Q: What is the target, and where on it does the binder sit?

A: It is NTF2-related export protein 2-like from the cat flea, *Ctenocephalides felis*, and the chain shown may be one domain of it. Proteins of this family are known for helping to export mRNA from the nucleus. The site combines a helical face with neighbouring strands and loops. Its greasy part includes V12, A15, F16 and V19 on helices and I121, W122 and Y123 on strands. A more polar edge includes T23, R27, H29 and D33.

Q: These are the starting sequences. The binder is a nanobody, whose three CDR loops usually do most of the binding.
Target: MEQIDNNTACQVAEAFVKVYYETMDKRRHGMADLYLDTGILVWNGNSSSGKEAIQKYLSDLPPSEHLTLTLDAQPVTGEEVGSQPTVLITVSGRVKYNPESTNVTRIPFFQNFLLTCQAGIWYIVSDTVRHQR
Starting binder: QVQLVESGGGLVQPGGSLRLSCAASRSLDDLFSMGWYRQAPGKERESVASHPLIGPEQYADSVKGRFTISRDNAKNTVYLQMNSLKPEDTAVYYCTTKEMGEKDYSWGQGTQVTVSS

Backbone model:
């Protein structure tokens, strides 16, 4: 099993979170590329499995503008995650949907990512998000 | 679909340097990854360097420490700086990218690099 230290996990997480939310907000059509072929998205309890299902689900959501407020990252070890470097990322923040409209609502959100590295490239294994209404 | 145009190839002596350029027809921020491949006569195309969207730049073992991939977002251009060139580096070099949301990679037409005395 290959392990990464806490500093590397934080560096990966900071880069990933920037890319994730910029892609989500500005380049939504590219979201599937961030996931493994077997990646899983759980959006307020709604599960999508695989790149095509995930892309369709996310593309059907309204335009968004995310503001991240907290970021935590830790390396994950153990037999359950296999031999590839793995990082758990936890994000909290606020998001505006339909940010160009006159009735903009800010919604708190909490999101967890499990990332793994394959051939030097980090991909999402699982992505779980919850919004507070 | 994005268009890629390579330039900067040529004939160089062993130990010399070349800088390849790959100009893209759209913003590099719209591209999932950028990379360089090469193909020598009679051999299969092989990866040389890549700049993934997330994670560090990657290099083939045969070019580590000699080649450097970089980007200039203002010019929508990716570079491959090739130093300490060897005859084994002789090949056609191709720029490649995957545009976000597209299934297939886009490729340039290639630029010839020849390293010989």
């Amino acid at each position: 099993m290959e392990q990464i230290d806490n500093n590397t996990a934080c560096q990966v997480a900071e880069a990933f979170v920037k890319v994730y939310y910029e892609t989500m907000d500005k380049r939504r059509h590219g979201m599937a590329d961030l996931y493994l072929d077997t990646g899983i998205l759980v959006w307020n309890g709604n599960s999508s499995s695989g790149k095509e299902a995930i892309q369709k689900y996310l593309s059907d959501l309204p335009p968004s503008e995310h503001l991240t407020l907290t970021l935590d990252a830790q390396p994950v070890t153990g037999e359950e995650v296999g031999s590839q470097p793995t990082v758990l990322i936890t994000v909290s923040g606020r998001v505006k949907y339909n940010p160009e409209s006159t009735n903009v609502t800010r919604i708190p959100f909490f999101q967890n990512f499990l990332l793994t590295c394959q051939a030097g490239i980090w991909y999402i294994v699982s992505d779980t998000v919850r919004h507070q209404r | 679909q994005v268009q890629l145009v390579e330039s900067g190839g040529g004939l160089v002596q062993p130990g010399g340097s070349l800088r390849l350029s790959c100009a893209a027809s759209r913003s590099l921020d719209d591209l999932f990854s950028m990379g360089w491949y090469r193909q020598a006569p009679g051999k299969e195309r092989e990866s040389v360097a890549s700049h993934p969207l997330i994670g560090p730049e990657q290099y083939a073992d045969s070019v580590k420490g000699r080649f450097t991939i970089s980007r200039d977002n203002a010019k929508n251009t990716v570079y491959l700086q090739m130093n300490s060139l060897k005859p084994e580096d002789t090949a056609v070099y191709y720029c490649t990218t995957k545009e976000m949301g597209e299934k297939d990679y886009s490729w340039g037409q290639g630029t010839q690099v020849t390293v010989s005395s």
What is known about how this pair fits together?

A: Very little at the outset, because the model does not settle on a trustworthy placement for the starting binder. Every structure and every outcome discussed here is computed, and none of it is a laboratory measurement.

Q: The first step is D29F in CDR1, trading a negative side chain for a large aromatic one. What does it do?

A: With no reliable placement, D29's contacts in the parent are unknown. The swap scores below the parent, which stays as it is. F29 has no dependable placement either, so the contacts cannot explain the result.

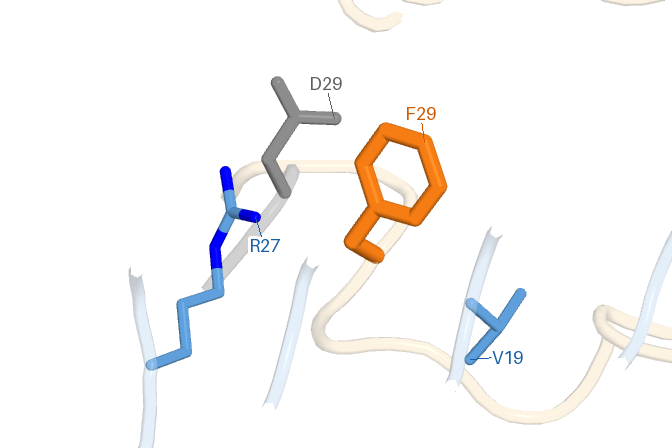
D29F in CDR1, old side chain gray and new one orange, with target residues V19 and R27 in blue. These views use one predicted model apiece and draw its polar contacts as dashes; the description keeps to bonds found in a majority of the models.

Q: The next step moves to CDR3 with G101K, putting a long, positive side chain where there was none. How does that fare?

A: G101's contacts are equally unknown in this parent. Predicted binding is weaker with the lysine, so the glycine stays. The placement remains unreliable, and no contact-based reason can be given.

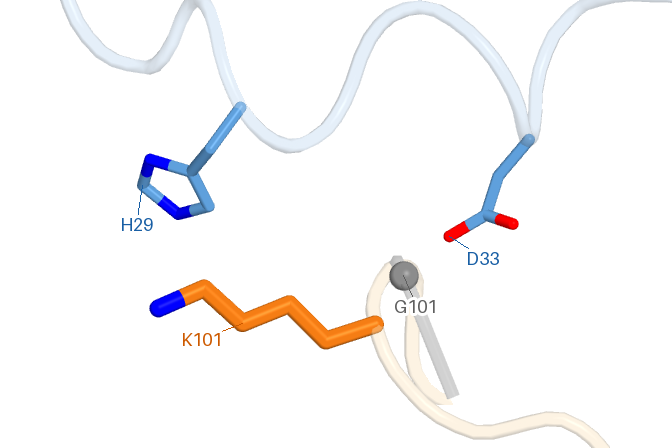
G101K in CDR3, with the old binder laid onto the new pose and target residues H29 and D33 drawn.

Q: Now two CDR3 swaps come together on the same parent: M100L, one greasy side chain for another, and D104E, which keeps the negative charge. What happens?

A: Neither old residue has a known contact. The modelled interface improves, and both swaps carry forward into a new parent. L100 now lightly touches the target's T23, R27, H29, G30 and D33, while E104 has no lasting contact. The contacts point towards L100, but neither swap is tested alone, so the credit cannot be divided.

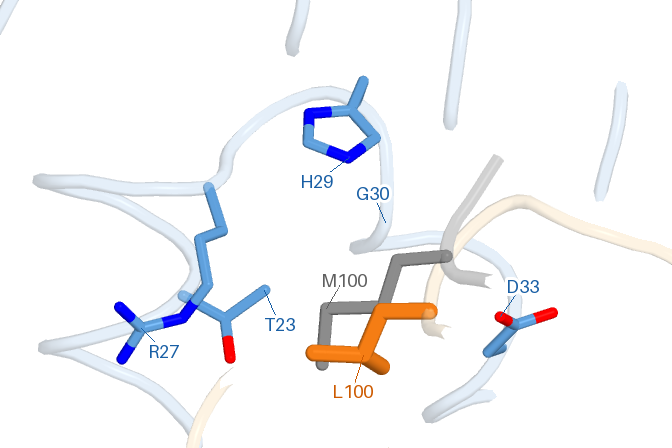
M100L in CDR3, with target residues T23, R27, H29, G30 and D33 drawn.

Q: On that parent, I54L in CDR2 changes only the shape of a greasy side chain. What does I54 touch, and does the change matter?

A: I54 lies against F16, V19 and W122 of the target. The modelled interaction gets much stronger with leucine, which joins the parent. L54 still rests on F16 and V19, and its backbone now hydrogen-bonds to the backbone of W122. Nearby, the binder's P52 settles against I121, and the Q58 side chain bonds to the backbone of A119 while giving up its packing on G120. Leucine probably suits this greasy patch while letting the loop sit better.

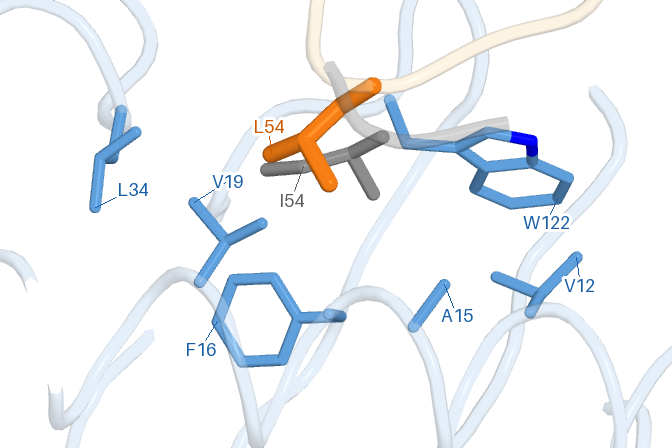
I54L in CDR2, with target residues V12, A15, F16, V19, L34 and W122 drawn.

Q: The next step changes two neighbours in CDR2: L53Q, greasy to polar, and L54G, which removes a side chain. What do they replace?

A: L53 lies against V19, and L54 has the contacts just described. The modelled interface deteriorates badly, and the parent keeps both leucines. The confident placement disappears. Losing greasy surface beside F16 and V19 is a likely cause, though the pair does not show which swap costs more.

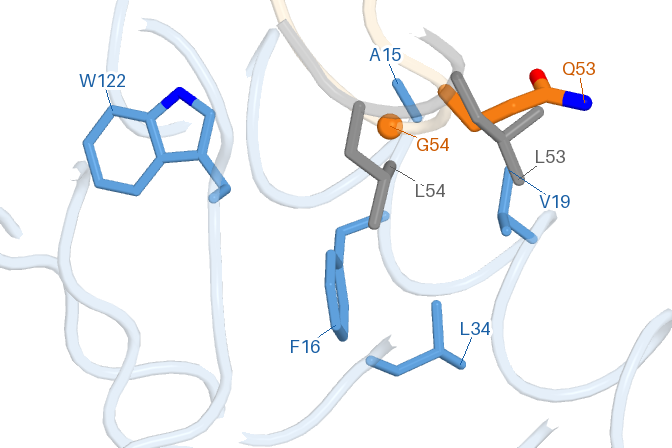
L53Q and L54G in CDR2, with target residues A15, F16, V19, L34 and W122 drawn.

Q: What about L100R in CDR3, which puts a long positive side chain near the polar edge?

A: In the parent, L100 makes light contact with R27, H29, G30 and D33. The arginine version scores far below it, so L100 stays. R100 does hydrogen-bond to T23, but it also lies against R27, and the binder's F32 loses its contact with Y123. Two positive charges side by side are a plausible penalty.

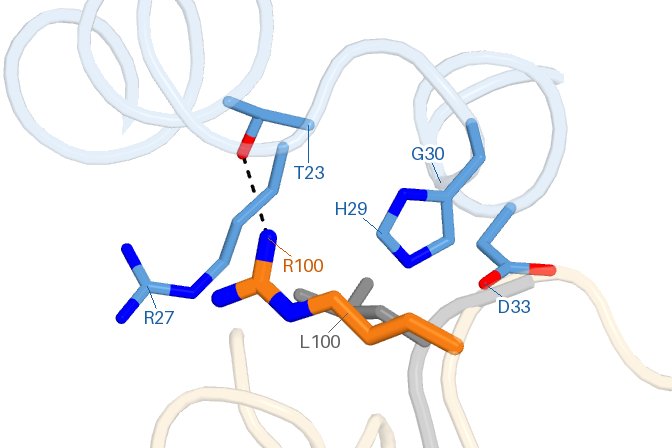
L100R in CDR3, with target residues T23, R27, H29, G30 and D33 drawn.

Q: G55I in CDR2 adds a branched, greasy side chain to a glycine. What is around that glycine?

A: G55 lightly touches G120 and W122. Predicted binding is much weaker with isoleucine, and the parent is unchanged. The model no longer finds a reliable placement. The added bulk may simply be too much so close to the target.

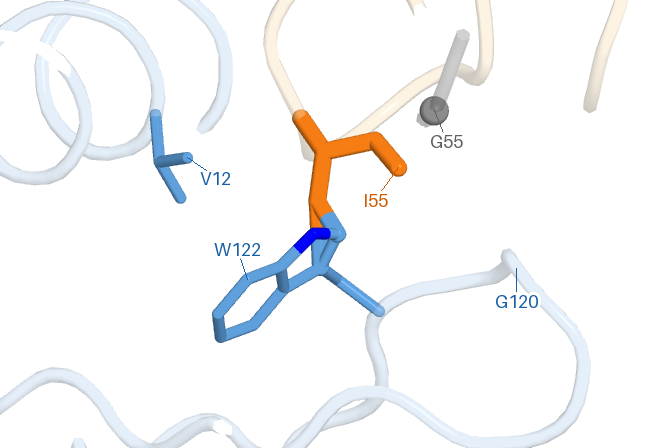
G55I in CDR2, with target residues V12, G120 and W122 drawn.

Q: L100I returns to CDR3 with a side chain of the same size and greasiness. Is it a neutral exchange?

A: L100 has its light contacts with R27, H29, G30 and D33. The swap is far from neutral: the modelled interaction gets much weaker, and leucine stays. I100 rests on G30 alone. Its different branching may fit less well, but the lost contacts were slight and do not fully explain so large a drop.

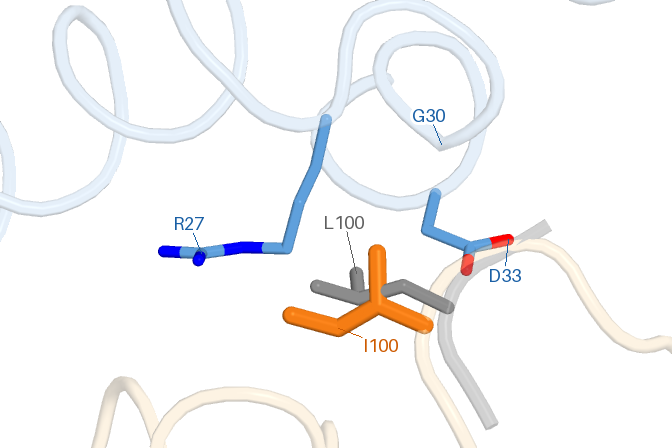
L100I in CDR3, with target residues R27, G30 and D33 drawn.

Q: F32I in CDR1 replaces an aromatic ring with a smaller greasy side chain. What does the ring do?

A: F32 lies against D33, I121 and Y123 of the target. Without it, the design scores far below the parent, which keeps F32. I32 has no confident placement. The likely loss is the ring's broad surface, which isoleucine cannot match.

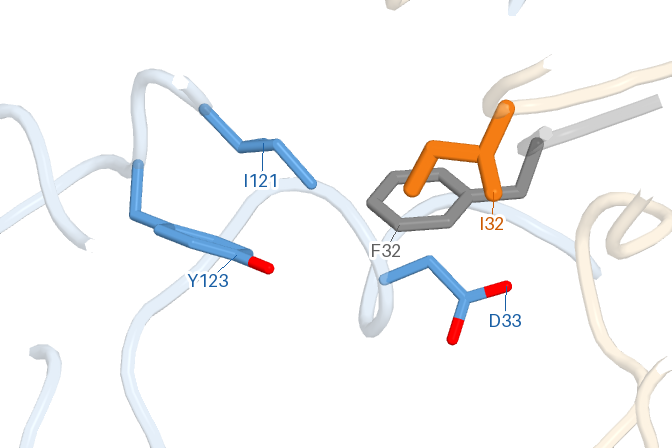
F32I in CDR1, with target residues D33, I121 and Y123 drawn.

Q: G55S tries a much smaller addition at the CDR2 glycine. Does the small size help?

A: G55 still only grazes G120 and W122 in the parent. The modelled interface deteriorates, though less severely than with isoleucine, and the glycine remains. S55 hydrogen-bonds to the backbone of G120 and rests on I121, so it gains contacts and still loses ground. The contacts do not explain this; perhaps any side chain here disturbs the loop.

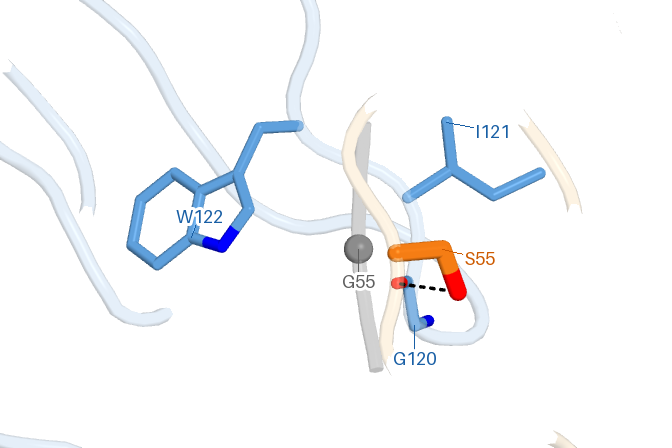
G55S in CDR2, with target residues G120, I121 and W122 drawn.

Q: F32N puts a small polar side chain in CDR1, close to D33. Can a hydrogen bond stand in for the ring?

A: F32 covers D33, I121 and Y123 in the parent. Predicted binding is weaker with asparagine, so F32 stays. N32 does bond to D33, and L100 moves against D33 too, but the contacts with I121 and Y123 are gone. One polar bond probably does not repay the lost aromatic surface.

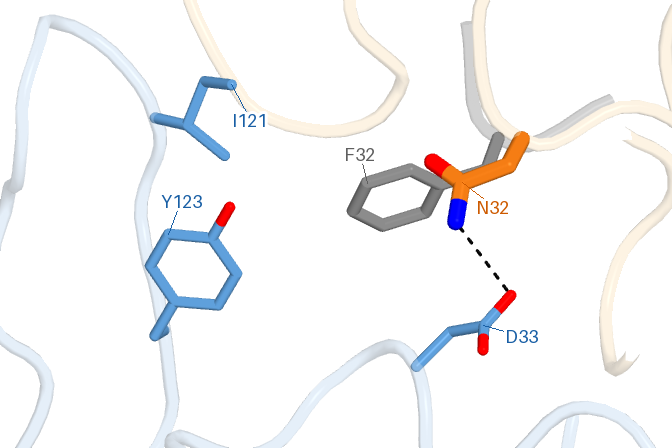
F32N in CDR1, with target residues D33, I121 and Y123 drawn.

Q: The next step pairs P56Q in CDR2, which brings in a polar side chain, with L100W in CDR3, which brings in a large aromatic one. What do they do together?

A: P56 lightly touches G120, and L100 has its light contacts along the polar edge. The pair scores far below the parent, and neither swap is kept. Yet W100 lies against V19, T23, R27, G30, D33 and L34, and Q56 forms a backbone-to-backbone bond with G120. Against that, F32 leaves Y123 and Q58 loses its bond to A119. The bulky tryptophan may displace better-placed neighbours, but the pair cannot show which swap is to blame.

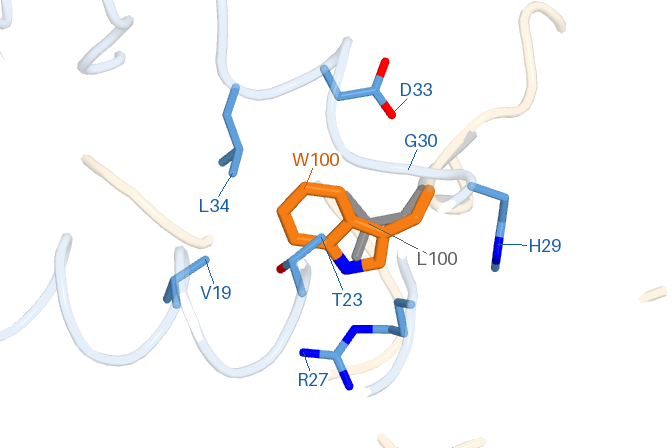
L100W, from the step that also contains P56Q, with target residues V19, T23, R27, H29, G30, D33 and L34 drawn.

Q: P56Y tests position 56 by itself, with an aromatic side chain that also has a polar end. How does it compare?

A: P56 only grazes G120. With tyrosine the modelled interface improves, and Y56 joins the parent. It lies against C117, G120 and W122, hydrogen-bonds to W122, and pairs backbone to backbone with G120. L54 also reaches A15, while Q58 gives up its bond to A119. A ring with a polar group probably suits this mixed surface, outweighing that lost bond.

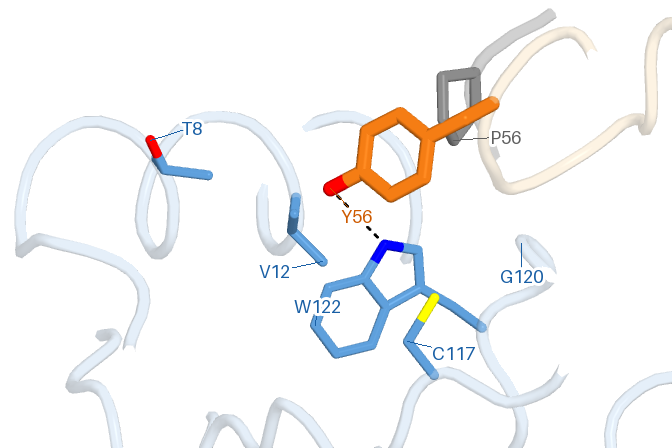
P56Y in CDR2, with target residues T8, V12, C117, G120 and W122 drawn.

Q: On the parent with Y56, two CDR3 swaps come together: L100Y, which adds a polar aromatic ring, and G101A, which adds one small methyl group. What is at stake?

A: L100 lightly touches T23, R27, H29, G30 and D33, and the backbone of G101 hydrogen-bonds to D33. The modelled interaction gets much weaker, and the parent keeps both residues. The confident placement is lost. Extra bulk in this tight stretch is a possible reason, but the two swaps cannot be separated.

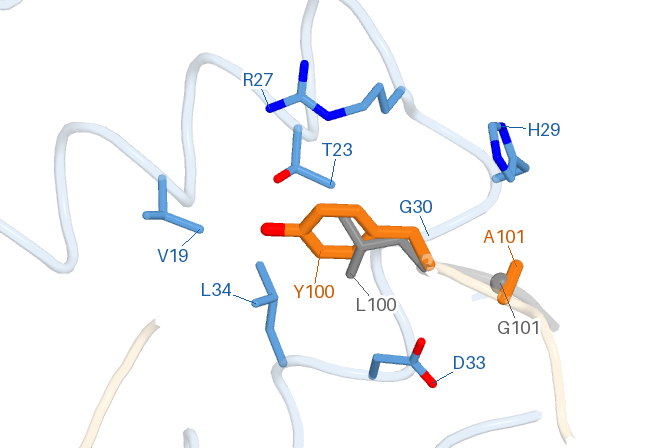
L100Y and G101A in CDR3, with target residues V19, T23, R27, H29, G30, D33 and L34 drawn.

Q: D30Q in CDR1 removes a negative charge but keeps a polar side chain. What does D30 contact?

A: D30 lies against R27 and forms a salt bridge with it. Even so, the swap scores about level with the parent, and D30 is retained. Q30 still rests on R27 without the salt bridge. The remaining contact may be enough to make up for the lost charge pairing.

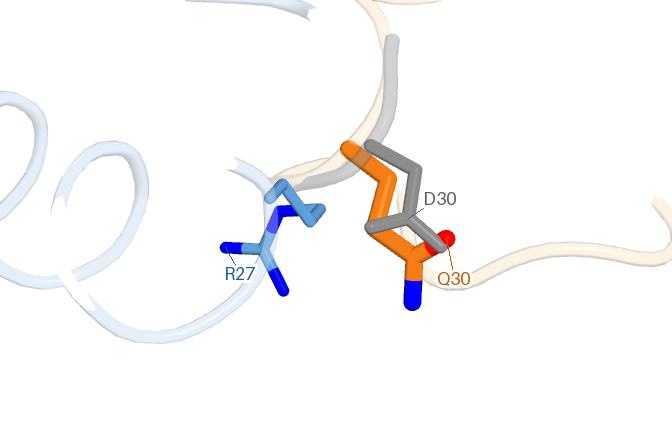
D30Q in CDR1, with target residue R27 drawn.

Q: S33I, also in CDR1, turns a small polar side chain into a greasy one. Does S33 do anything at the interface?

A: It has no lasting contact with the target. Predicted binding is stronger with isoleucine, which carries forward. I33 just reaches I121, a greasy neighbour that should suit it, though so slight a contact may not be the whole explanation.

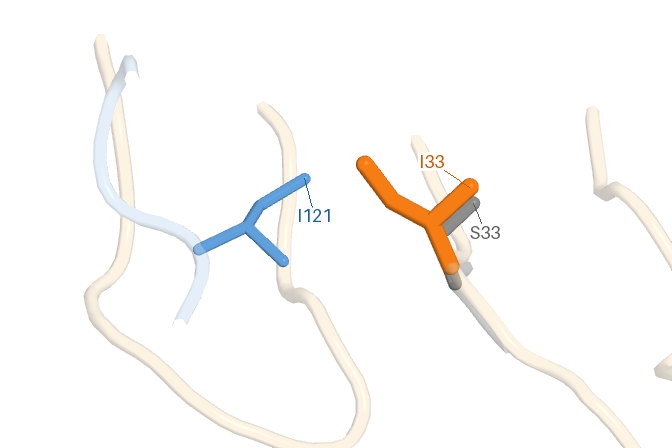
S33I in CDR1, with target residue I121 drawn.

Q: L53I in CDR2 reshapes a greasy side chain without changing its size. What happens there?

A: L53 rests on V19. The outcome is essentially unchanged, and the parent keeps leucine. I53 holds the same contact, although D30 loses its packing on R27. Either greasy shape seems able to cover V19.

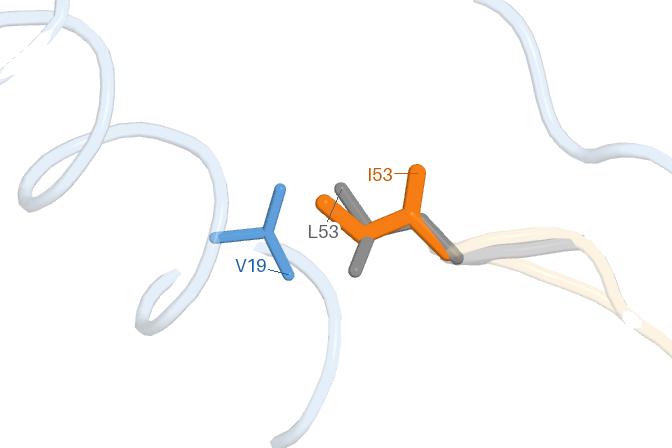
L53I in CDR2, with target residue V19 drawn.

Q: Which design stands as the best, and how does it compare with the start?

A: It is the parent carrying S33I, I54L, P56Y, M100L and D104E. It scores far above the starting binder, and its modelled placement is confident.
Final binder: QVQLVESGGGLVQPGGSLRLSCAASRSLDDLFIMGWYRQAPGKERESVASHPLLGYEQYADSVKGRFTISRDNAKNTVYLQMNSLKPEDTAVYYCTTKELGEKEYSWGQGTQVTVSS

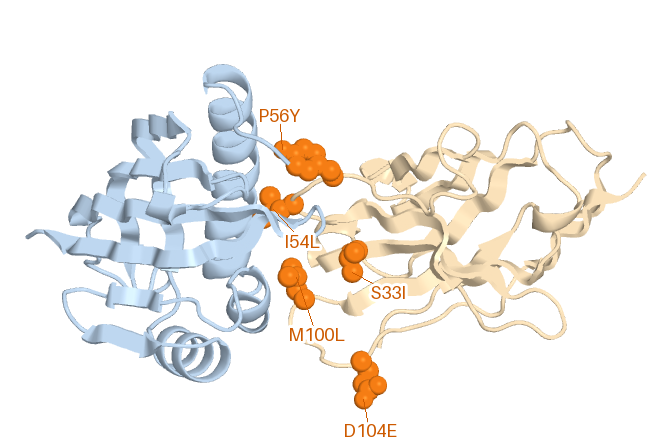
The whole final complex, target pale blue and binder pale orange, with the side chains that differ from the start as orange spheres.

Q: What, then, does this target want from a binder?

A: The predictions favor a greasy CDR2 centred on L54, which covers A15, F16 and V19 while its backbone bonds to W122. Position 53 needs a greasy side chain against V19, and leucine or isoleucine serves about equally. Position 56 favors tyrosine, which combines ring contact with hydrogen bonding around G120 and W122. Position 55 is best left as glycine, since both side chains tried there score lower.

In CDR1, F32 needs its aromatic ring against D33, I121 and Y123; neither isoleucine nor asparagine replaces it. A greasy residue at 33 helps, for reasons only partly visible. D30 pairs with R27, but the predictions do not depend on its charge.

In CDR3, position 100 favors leucine. Arginine and isoleucine both fare much worse there, while tryptophan and tyrosine fail only in company with other swaps, so their own effects are uncertain. In the final model, the backbones of L100 and G101 bond to H29 and D33, and K98 forms a salt bridge with D33. That argues for care with bulk at 101, although lysine there was tried only before a reliable placement existed. D29 sits near the like-charged E22, yet phenylalanine did not help on the starting binder.

The broad advice is to cover the greasy patch, keep F32 and G55, and not to count contacts alone: several swaps gain contacts and are still predicted to bind less well.